Mutating a nanobody against a VRR-NUC domain-containing protein

The nanobody covered a surface of the VRR-NUC domain-containing protein made up of a helix, a strand and neighbouring loops. Acidic and polar side chains lay there beside nonpolar ones.

Target sequence: MSIFETVPAKPRKPCIPSEHEDQVALIQWFDMQYPSLRGRLAACPNGGQRNAVVAAKLKAEGVRAGYPDLNLLTPRHGFAGLFIELKRERGGALQSDQADWLDWLNEQGFMAVVCKGFEAAKEAITNYLATTENHRGEPK

Starting nanobody: QLQLVESGGGLVQAGGSMRLSCAASGTIRPYVIGWHRQAPGKQRELVAKIYGELTSYDDSVKGRFTISRDNTKNTVYLQMNSLKVEDTAVYYCAARRVWSEEPAYWGQGTQVTVSS

Structure prediction before any mutation:
Amino acid sequence: MSIFETVPAKPRKPCIPSEHEDQVALIQWFDMQYPSLRGRLAACPNGGQRNAVVAAKLKAEGVRAGYPDLNLLTPRHGFAGLFIELKRERGGALQSDQADWLDWLNEQGFMAVVCKGFEAAKEAITNYLATTENHRGEPK
Amino acid sequence: QLQLVESGGGLVQAGGSMRLSCAASGTIRPYVIGWHRQAPGKQRELVAKIYGELTSYDDSVKGRFTISRDNTKNTVYLQMNSLKVEDTAVYYCAARRVWSEEPAYWGQGTQVTVSS
Repeated sequence: MSIFETVPAKPRKPCIPSEHEDQVALIQWFDMQYPSLRGRLAACPNGGQRNAVVAAKLKAEGVRAGYPDLNLLTPRHGFAGLFIELKRERGGALQSDQADWLDWLNEQGFMAVVCKGFEAAKEAITNYLATTENHRGEPK
Repeated sequence: QLQLVESGGGLVQAGGSMRLSCAASGTIRPYVIGWHRQAPGKQRELVAKIYGELTSYDDSVKGRFTISRDNTKNTVYLQMNSLKVEDTAVYYCAARRVWSEEPAYWGQGTQVTVSS
């Protein structure tokens, strides 16, 4: 016979998602939310542990430190496209090469922003794709 | 270093209109440009901001004030309509980098006085 009288476990302290977890969730949400743009929120995989040989190869192939994690290259609101540097909801620090890339991209006419966590990034994309007449739907 | 110079302030009667200009020494394209105001004895407050074609307004000025920009002239404007005595303040133009929470550059301000 099973014992049903259990003391409820204390709630665990909430975990802050990793940058990877936030990015996976964001990509999945985007493709579901904007089927006409499916696949157009694209990642640049510029992180991760690598040995010195692999790192040198990638650098020679043009992998650039600080390049933003995500892009959506459809023009809106006078911008040529959107770039997102994704950070953890808490604790993520903007590095100097990341700030330099964001500044340069903004000078080139892109919207280039930092988003701390999934909800911030979702809001940024939603606002970017909203029309000036309403904040919903695909811009004309 | 970006230099910002405000102009267009002065004295106006309540219900009147006024247009402020913020001329920049270089390109304004990469910045979020904001108009701030500071009334006597009060803290400086953001009134309106523009980033690309996107605009945002404080509730106290919505429907009365319009921010706009001309990238070819590196100039941002604040059109102020239906002015009230409580709009009396020094108005400052500020430029903020997108990744920063605080303006990097400020103008010296222009006085706006609304008389009853």

All structures and binding outcomes here were predicted by computer rather than measured. Numbering runs sequentially along each chain, without an antibody scheme.

At the start, the binder's P30 in CDR1 rested against N106 and E107 of the target helix. In CDR2, Y51 lay on target F79 and M111 and hydrogen-bonded to N106 and the A112 backbone, while E53 and L54 met the target loop at H77. In CDR3, R97 formed a salt bridge with target D103, V98 touched target V113, and W99 sat among target L94, A99 and L102, hydrogen-bonding to D103. Each variant was made from the best binder so far, called the reference, and compared with it.

The prediction for G52→L with L54→M was greatly impaired binding. In CDR2, G52 had grazed target H77 and F79, and L54 had leaned on H77. The variant could not be placed reliably. Glycine has no side chain, so leucine may have lacked room, though the two mutations were not separated.

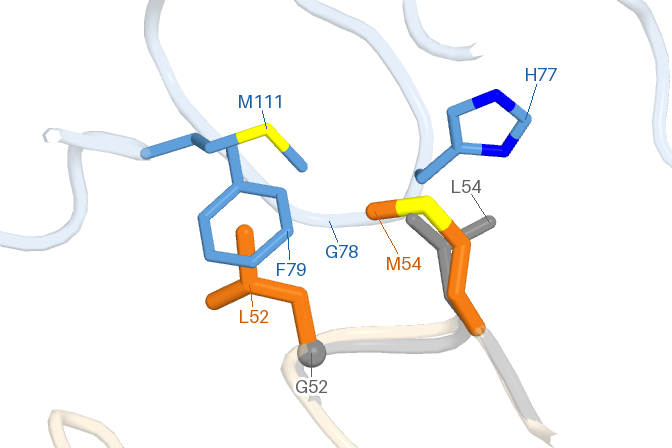
G52→L and L54→M are laid onto the earlier pose near target H77 and F79, with old side chains gray, new ones orange and target residues blue. Throughout, dashed lines are the polar contacts of just the one model drawn; only those that persist from model to model count as bonds in the text.

The E53→H, L54→S and V98→M variant was expected to bind far more weakly than the reference. E53 had shared a backbone hydrogen bond with target H77, while L54 and V98 had supplied nonpolar contact with target H77 and V113. No dependable pose emerged to show which change mattered.

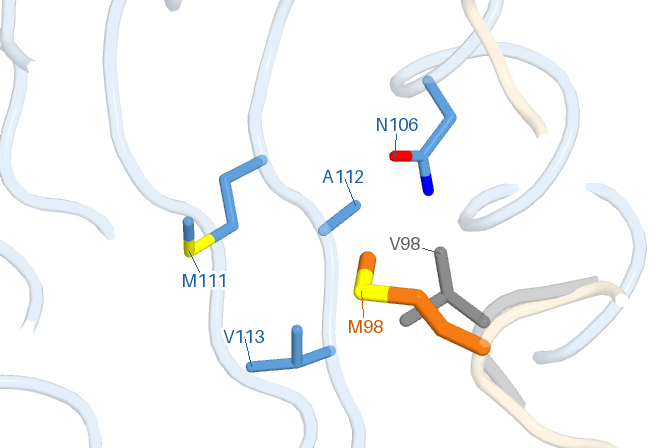
V98→M is overlaid on the earlier pose beside target N106, M111 and V113.

As for R29→L, Y51→N and L54→V, the binder ended up with much worse predicted binding. R29 in CDR1 had only skimmed the end of the target helix. Asparagine lacks the ring that Y51 had laid on target F79 and M111, a plausible cost, but the variant's position was too uncertain to confirm it.

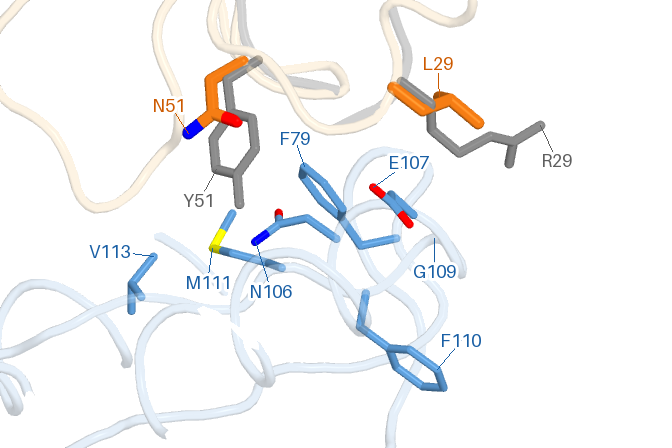
Y51→N and R29→L are superimposed on the earlier pose near target F79, N106, E107 and M111.

Modelling R29→Q, P30→N and V98→R gave severely impaired binding. Polar side chains replaced the compact, nonpolar ones that had met target N106, E107 and V113. They may have fitted less well, although no trustworthy pose remained to inspect.

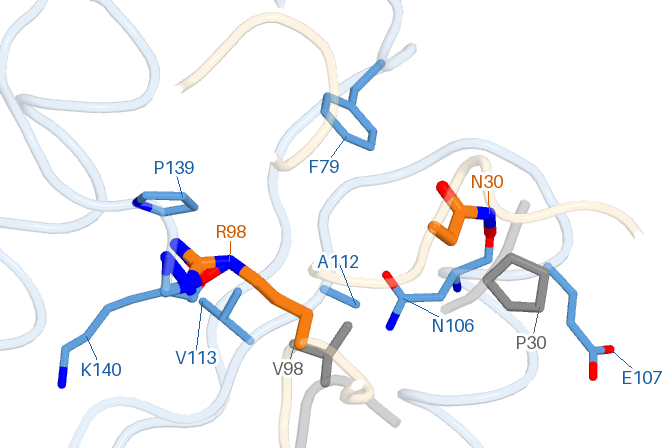
V98→R and P30→N appear with target N106, E107 and V113.

The V98→P variant was predicted to bind more strongly, and it became the reference. This CDR3 position traded contact with target V113 for N106. Its neighbour W99 gained contact with target V113 and V114, while Y51 lost its bond to the target's A112 backbone. Proline restricts the backbone and may have shaped the loop to seat W99 against the strand.

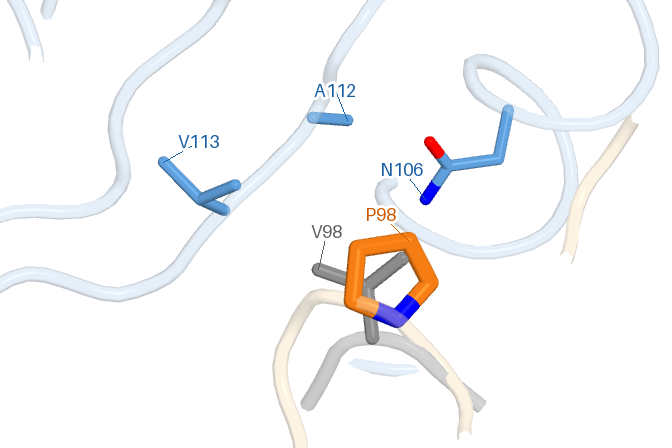
V98→P is shown beside target N106, A112 and V113.

With P30→E and Y51→F, computed binding ended up far worse, and the binder had no reliable placement. Glutamate would have brought a negative charge near target E107, inviting repulsion. Phenylalanine lacked the hydroxyl available for bonding to target N106. This variant alone could not distinguish the two effects.

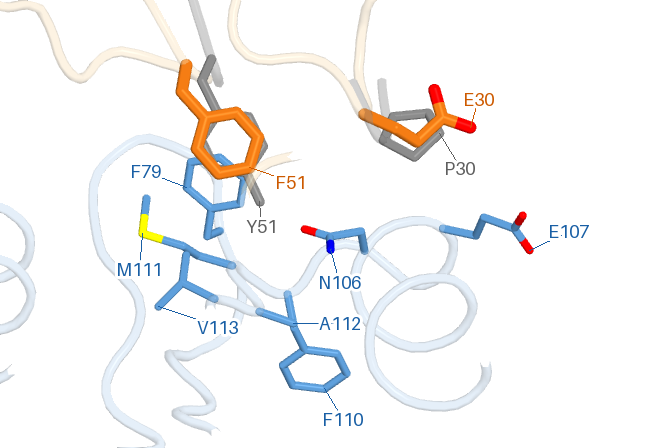
Y51→F and P30→E appear with target F79, N106, E107 and M111.

The prediction for R29→G, Y51→E and P98→Y was essentially unaltered binding, so the reference stayed. G29 made no lasting contact, and E51 only brushed target F79 and M111. In a shifted pose, however, Y98 covered both, along with target N106 and V113. A ring supplied by CDR3 may have compensated for the one removed from CDR2.

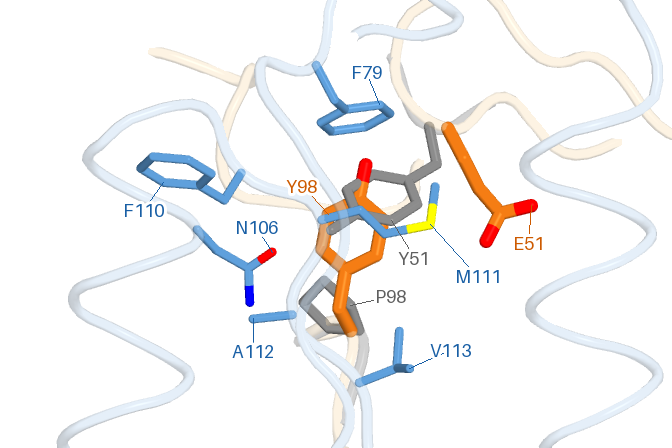
P98→Y and Y51→E are shown with target F79, N106, M111 and V113.

The R29→F, E53→K and L54→F variant was expected to bind much more weakly. It reversed a charge and added bulk where CDR2 had met target H77 and G78, and put a ring at the edge of the CDR1 contact. Without a credible pose, the cause remained open.

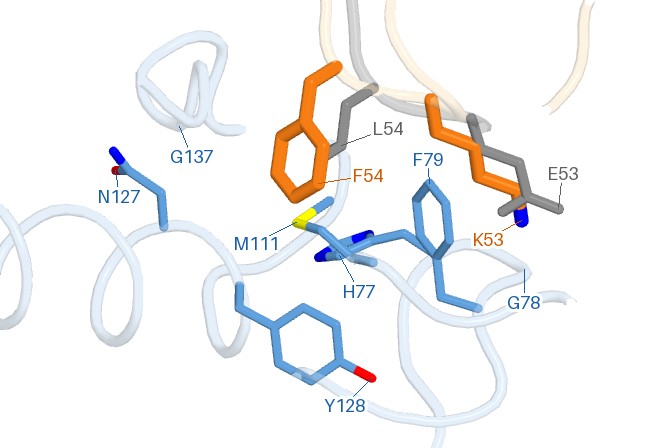
L54→F and E53→K appear near target H77, G78 and F79.

As for S100→L and A104→L, modelled binding ended up about as before, and neither was kept. These CDR3 positions made no stable target contact before or after, so the leucines apparently had nothing to rest on. Elsewhere, R97 gained packing against target D103, while W99 lost its hydrogen bond to that residue and P98 lost contact with target N106.

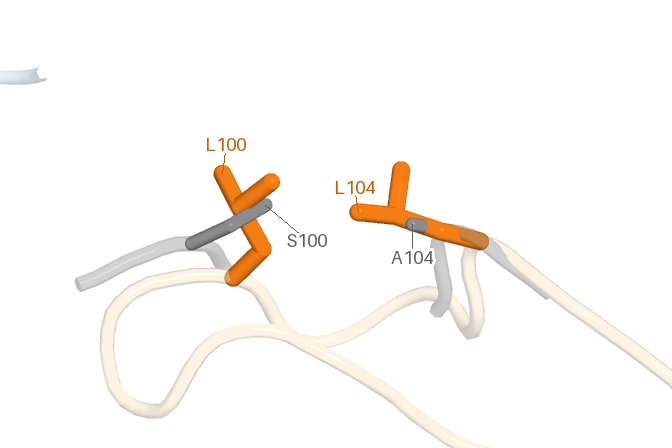
S100→L and A104→L are shown with no target residue close enough to draw.

Modelling P30→H with Y51→V gave impaired binding. H30 still met target N106 and E107. V51 kept target F79 and reached P139, but gave up M111 and the hydrogen bond to N106. Although P98 picked up target M111, E53 lost target G78 and W99 lost target V114. Valine may have been too small to replace a ring, though histidine could also have contributed.

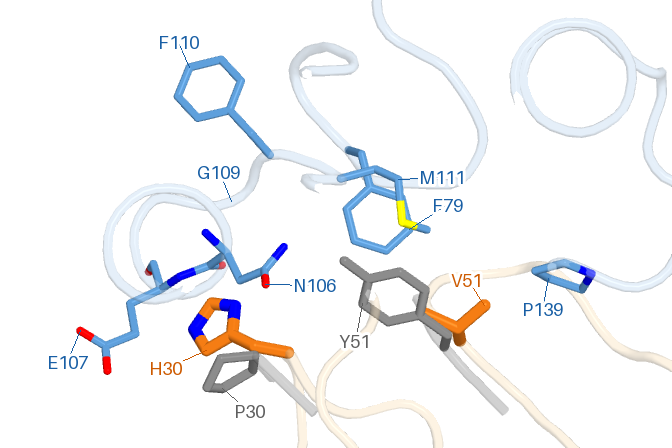
Y51→V and P30→H appear with target F79, N106, E107, M111 and P139.

The G52→Y variant was predicted to bind far more weakly than the reference. It found no convincing pose, and here a single mutation was responsible. Glycine's light contact with target H77 and F79 had evidently understated its importance: the position probably needed either minimal bulk or a backbone shape that glycine adopts easily.

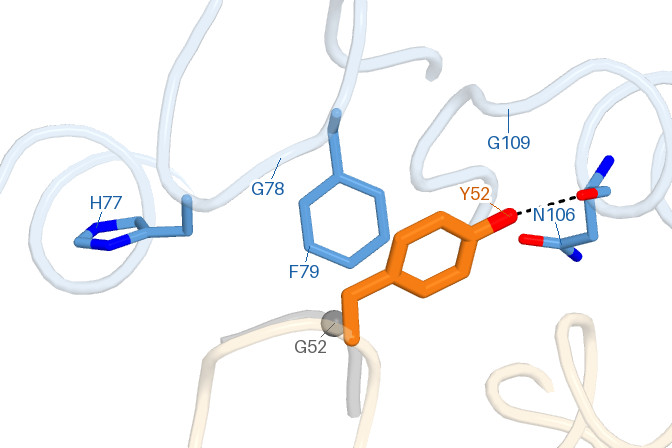
G52→Y is shown with target H77, G78 and F79.

With L54→F and W99→S, the binder ended up with far worse computed binding. Serine kept the hydrogen bond to target D103 but lost L94, V113 and V114, suggesting that the bond could not substitute for a large ring. The pose shifted, and although F54 gained target F4, M111 and N127, E53 lost its backbone bond to target H77.

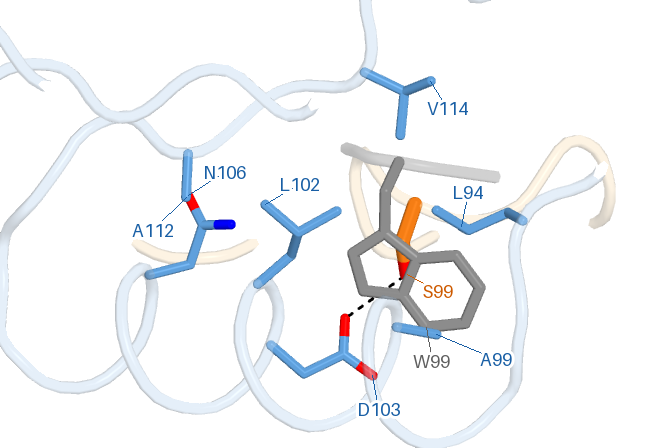
W99→S appears among target L94, A99, L102, D103 and V114.

The prediction for Y51→F with W99→Y was improved binding, and both mutations joined P98 in the reference. F51 stayed on target F79 and M111 without bonding to N106. Y99 no longer lay against target A99 but preserved tryptophan's other contacts, including the D103 hydrogen bond. The contacts did not explain the gain. Still, F51 was tolerated here, which pointed toward P30→E as the likelier problem in their earlier pairing.

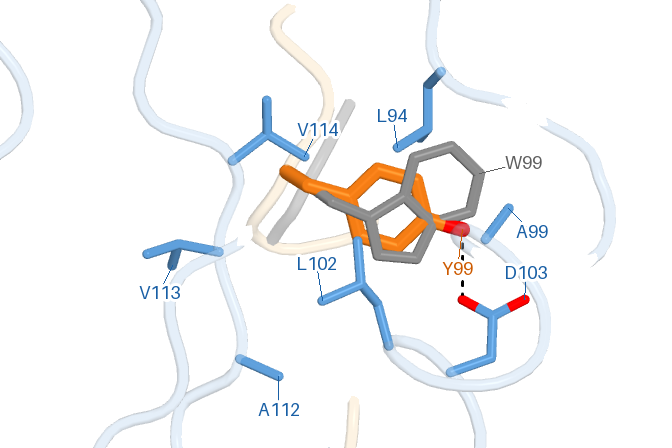
W99→Y is shown among target L94, L102, D103, V113 and V114.

The L54→F, S56→D and Y99→F variant was expected to show much weaker binding. No reliable pose was found. Removing the Y99 hydroxyl would have prevented a side-chain hydrogen bond to target D103, but L54→F, beside target H77, had already appeared in poor variants. S56 in CDR2 had merely grazed target P139.

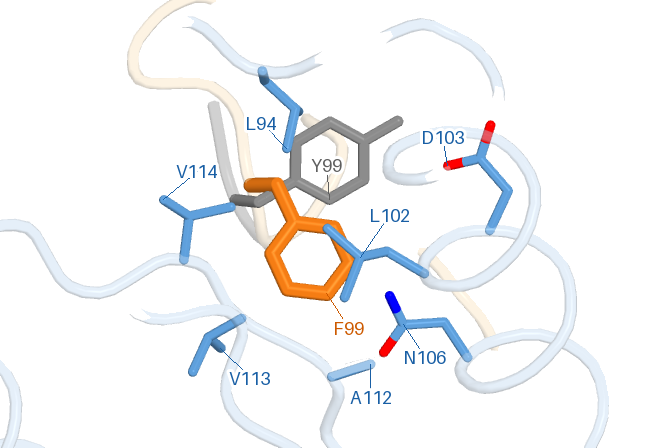
Y99→F is laid onto the earlier pose near target L94, L102, D103 and V113.

As for Y57→W, predicted binding ended up about the same, and tyrosine was retained. This CDR2 residue had made no consistent contact, whereas tryptophan reached target N134 as the pose shifted. The added contact outside the main patch brought no evident benefit.

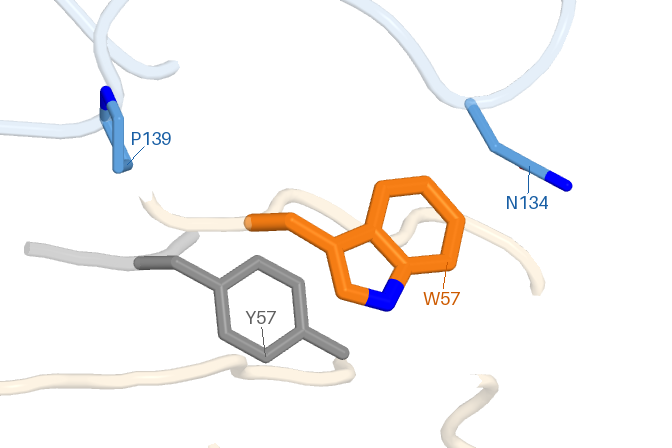
Y57→W appears beside target N134 and P139.

Modelling G52→N with E53→L gave greatly impaired binding. In an altered pose, N52 lay on target F79 and M111 and hydrogen-bonded to N106. L53 touched target H77, M111 and E133 but lacked the backbone bond to H77. The new contacts apparently could not make up for disturbing the original fit of CDR2.

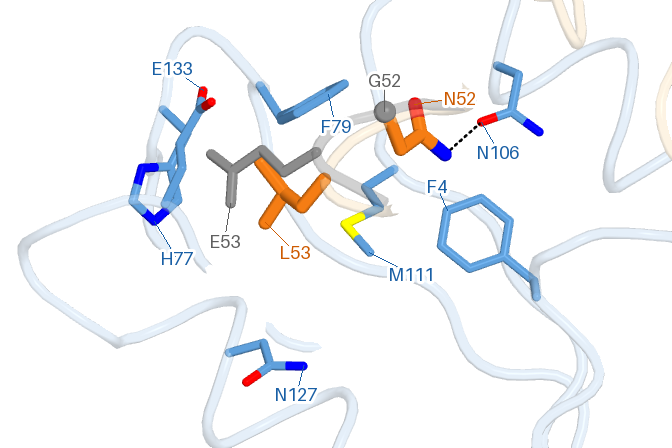
E53→L and G52→N appear near target H77, F79, N106 and M111, with the old binder laid onto the new pose.

The R29→E, P30→N and Y99→M variant was predicted to bind far more weakly. R29 had by then formed a hydrogen bond to the backbone of target E107, an acidic residue that glutamate might repel. The variant also gave up proline against the helix, and both ring and hydroxyl beside target D103. Its placement was too doubtful to apportion the loss.

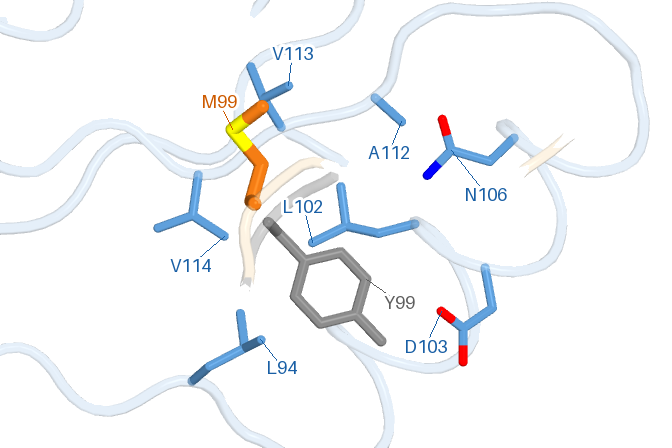
Y99→M is overlaid on the earlier pose among target L94, L102, D103 and V114.

With F51→H, S56→D and S100→E, the binder ended up with better predicted binding, and all three were kept. H51 covered target F79 and M111 as phenylalanine had, with a more polar ring. D56 lost serine's faint contact with target P139, and E100 made no steady contact. These contacts offered no clear reason for the improvement, and no single mutation could be credited.

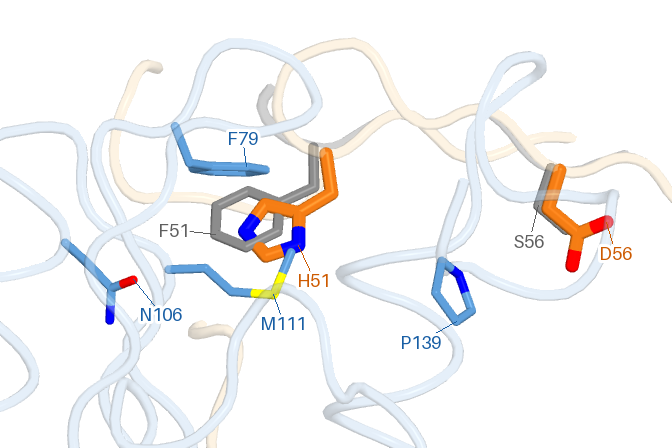
F51→H and S56→D are shown with target F79, N106, M111 and P139.

This variant was the best overall, with far better predicted binding than the start and a confidently modelled interface. It carried Y51→H, S56→D, V98→P, W99→Y and S100→E.

Final nanobody: QLQLVESGGGLVQAGGSMRLSCAASGTIRPYVIGWHRQAPGKQRELVAKIHGELTDYDDSVKGRFTISRDNTKNTVYLQMNSLKVEDTAVYYCAARRPYEEEPAYWGQGTQVTVSS

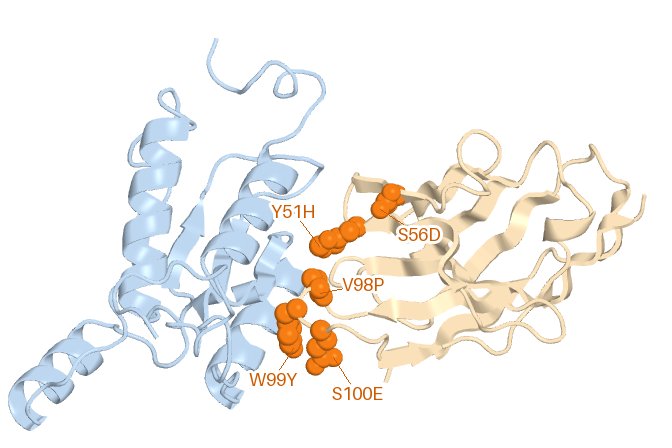
The whole final complex shows the target in pale blue and the binder in pale orange, with side chains that differ from the start as orange spheres.

Against this target, the predictions favored an aromatic hydrogen-bond donor at binder position 99, able to cover target L94, L102, V113 and V114 while bonding to D103. Tyrosine and tryptophan both served. Proline at 98 was the only mutation shown to help by itself, and R97, never mutated, supplied a salt bridge to target D103. Target F79 and M111 appeared to prefer a ring, usually from binder position 51, where a hydrogen bond to target N106 was dispensable.

The predictions also favored keeping the binder's G52, E53 and L54 against the target's H77 loop, and its P30 against the helix. Every variant that altered one of these fared worse, although only position 52 was tested alone. The changes to avoid were thus added bulk at 52, disturbance of the backbone bond at 53, loss of the ring or donor at 99, and probably negative charge facing target E107. Larger hydrophobic side chains at peripheral binder positions 57, 100 and 104 offered no predicted advantage.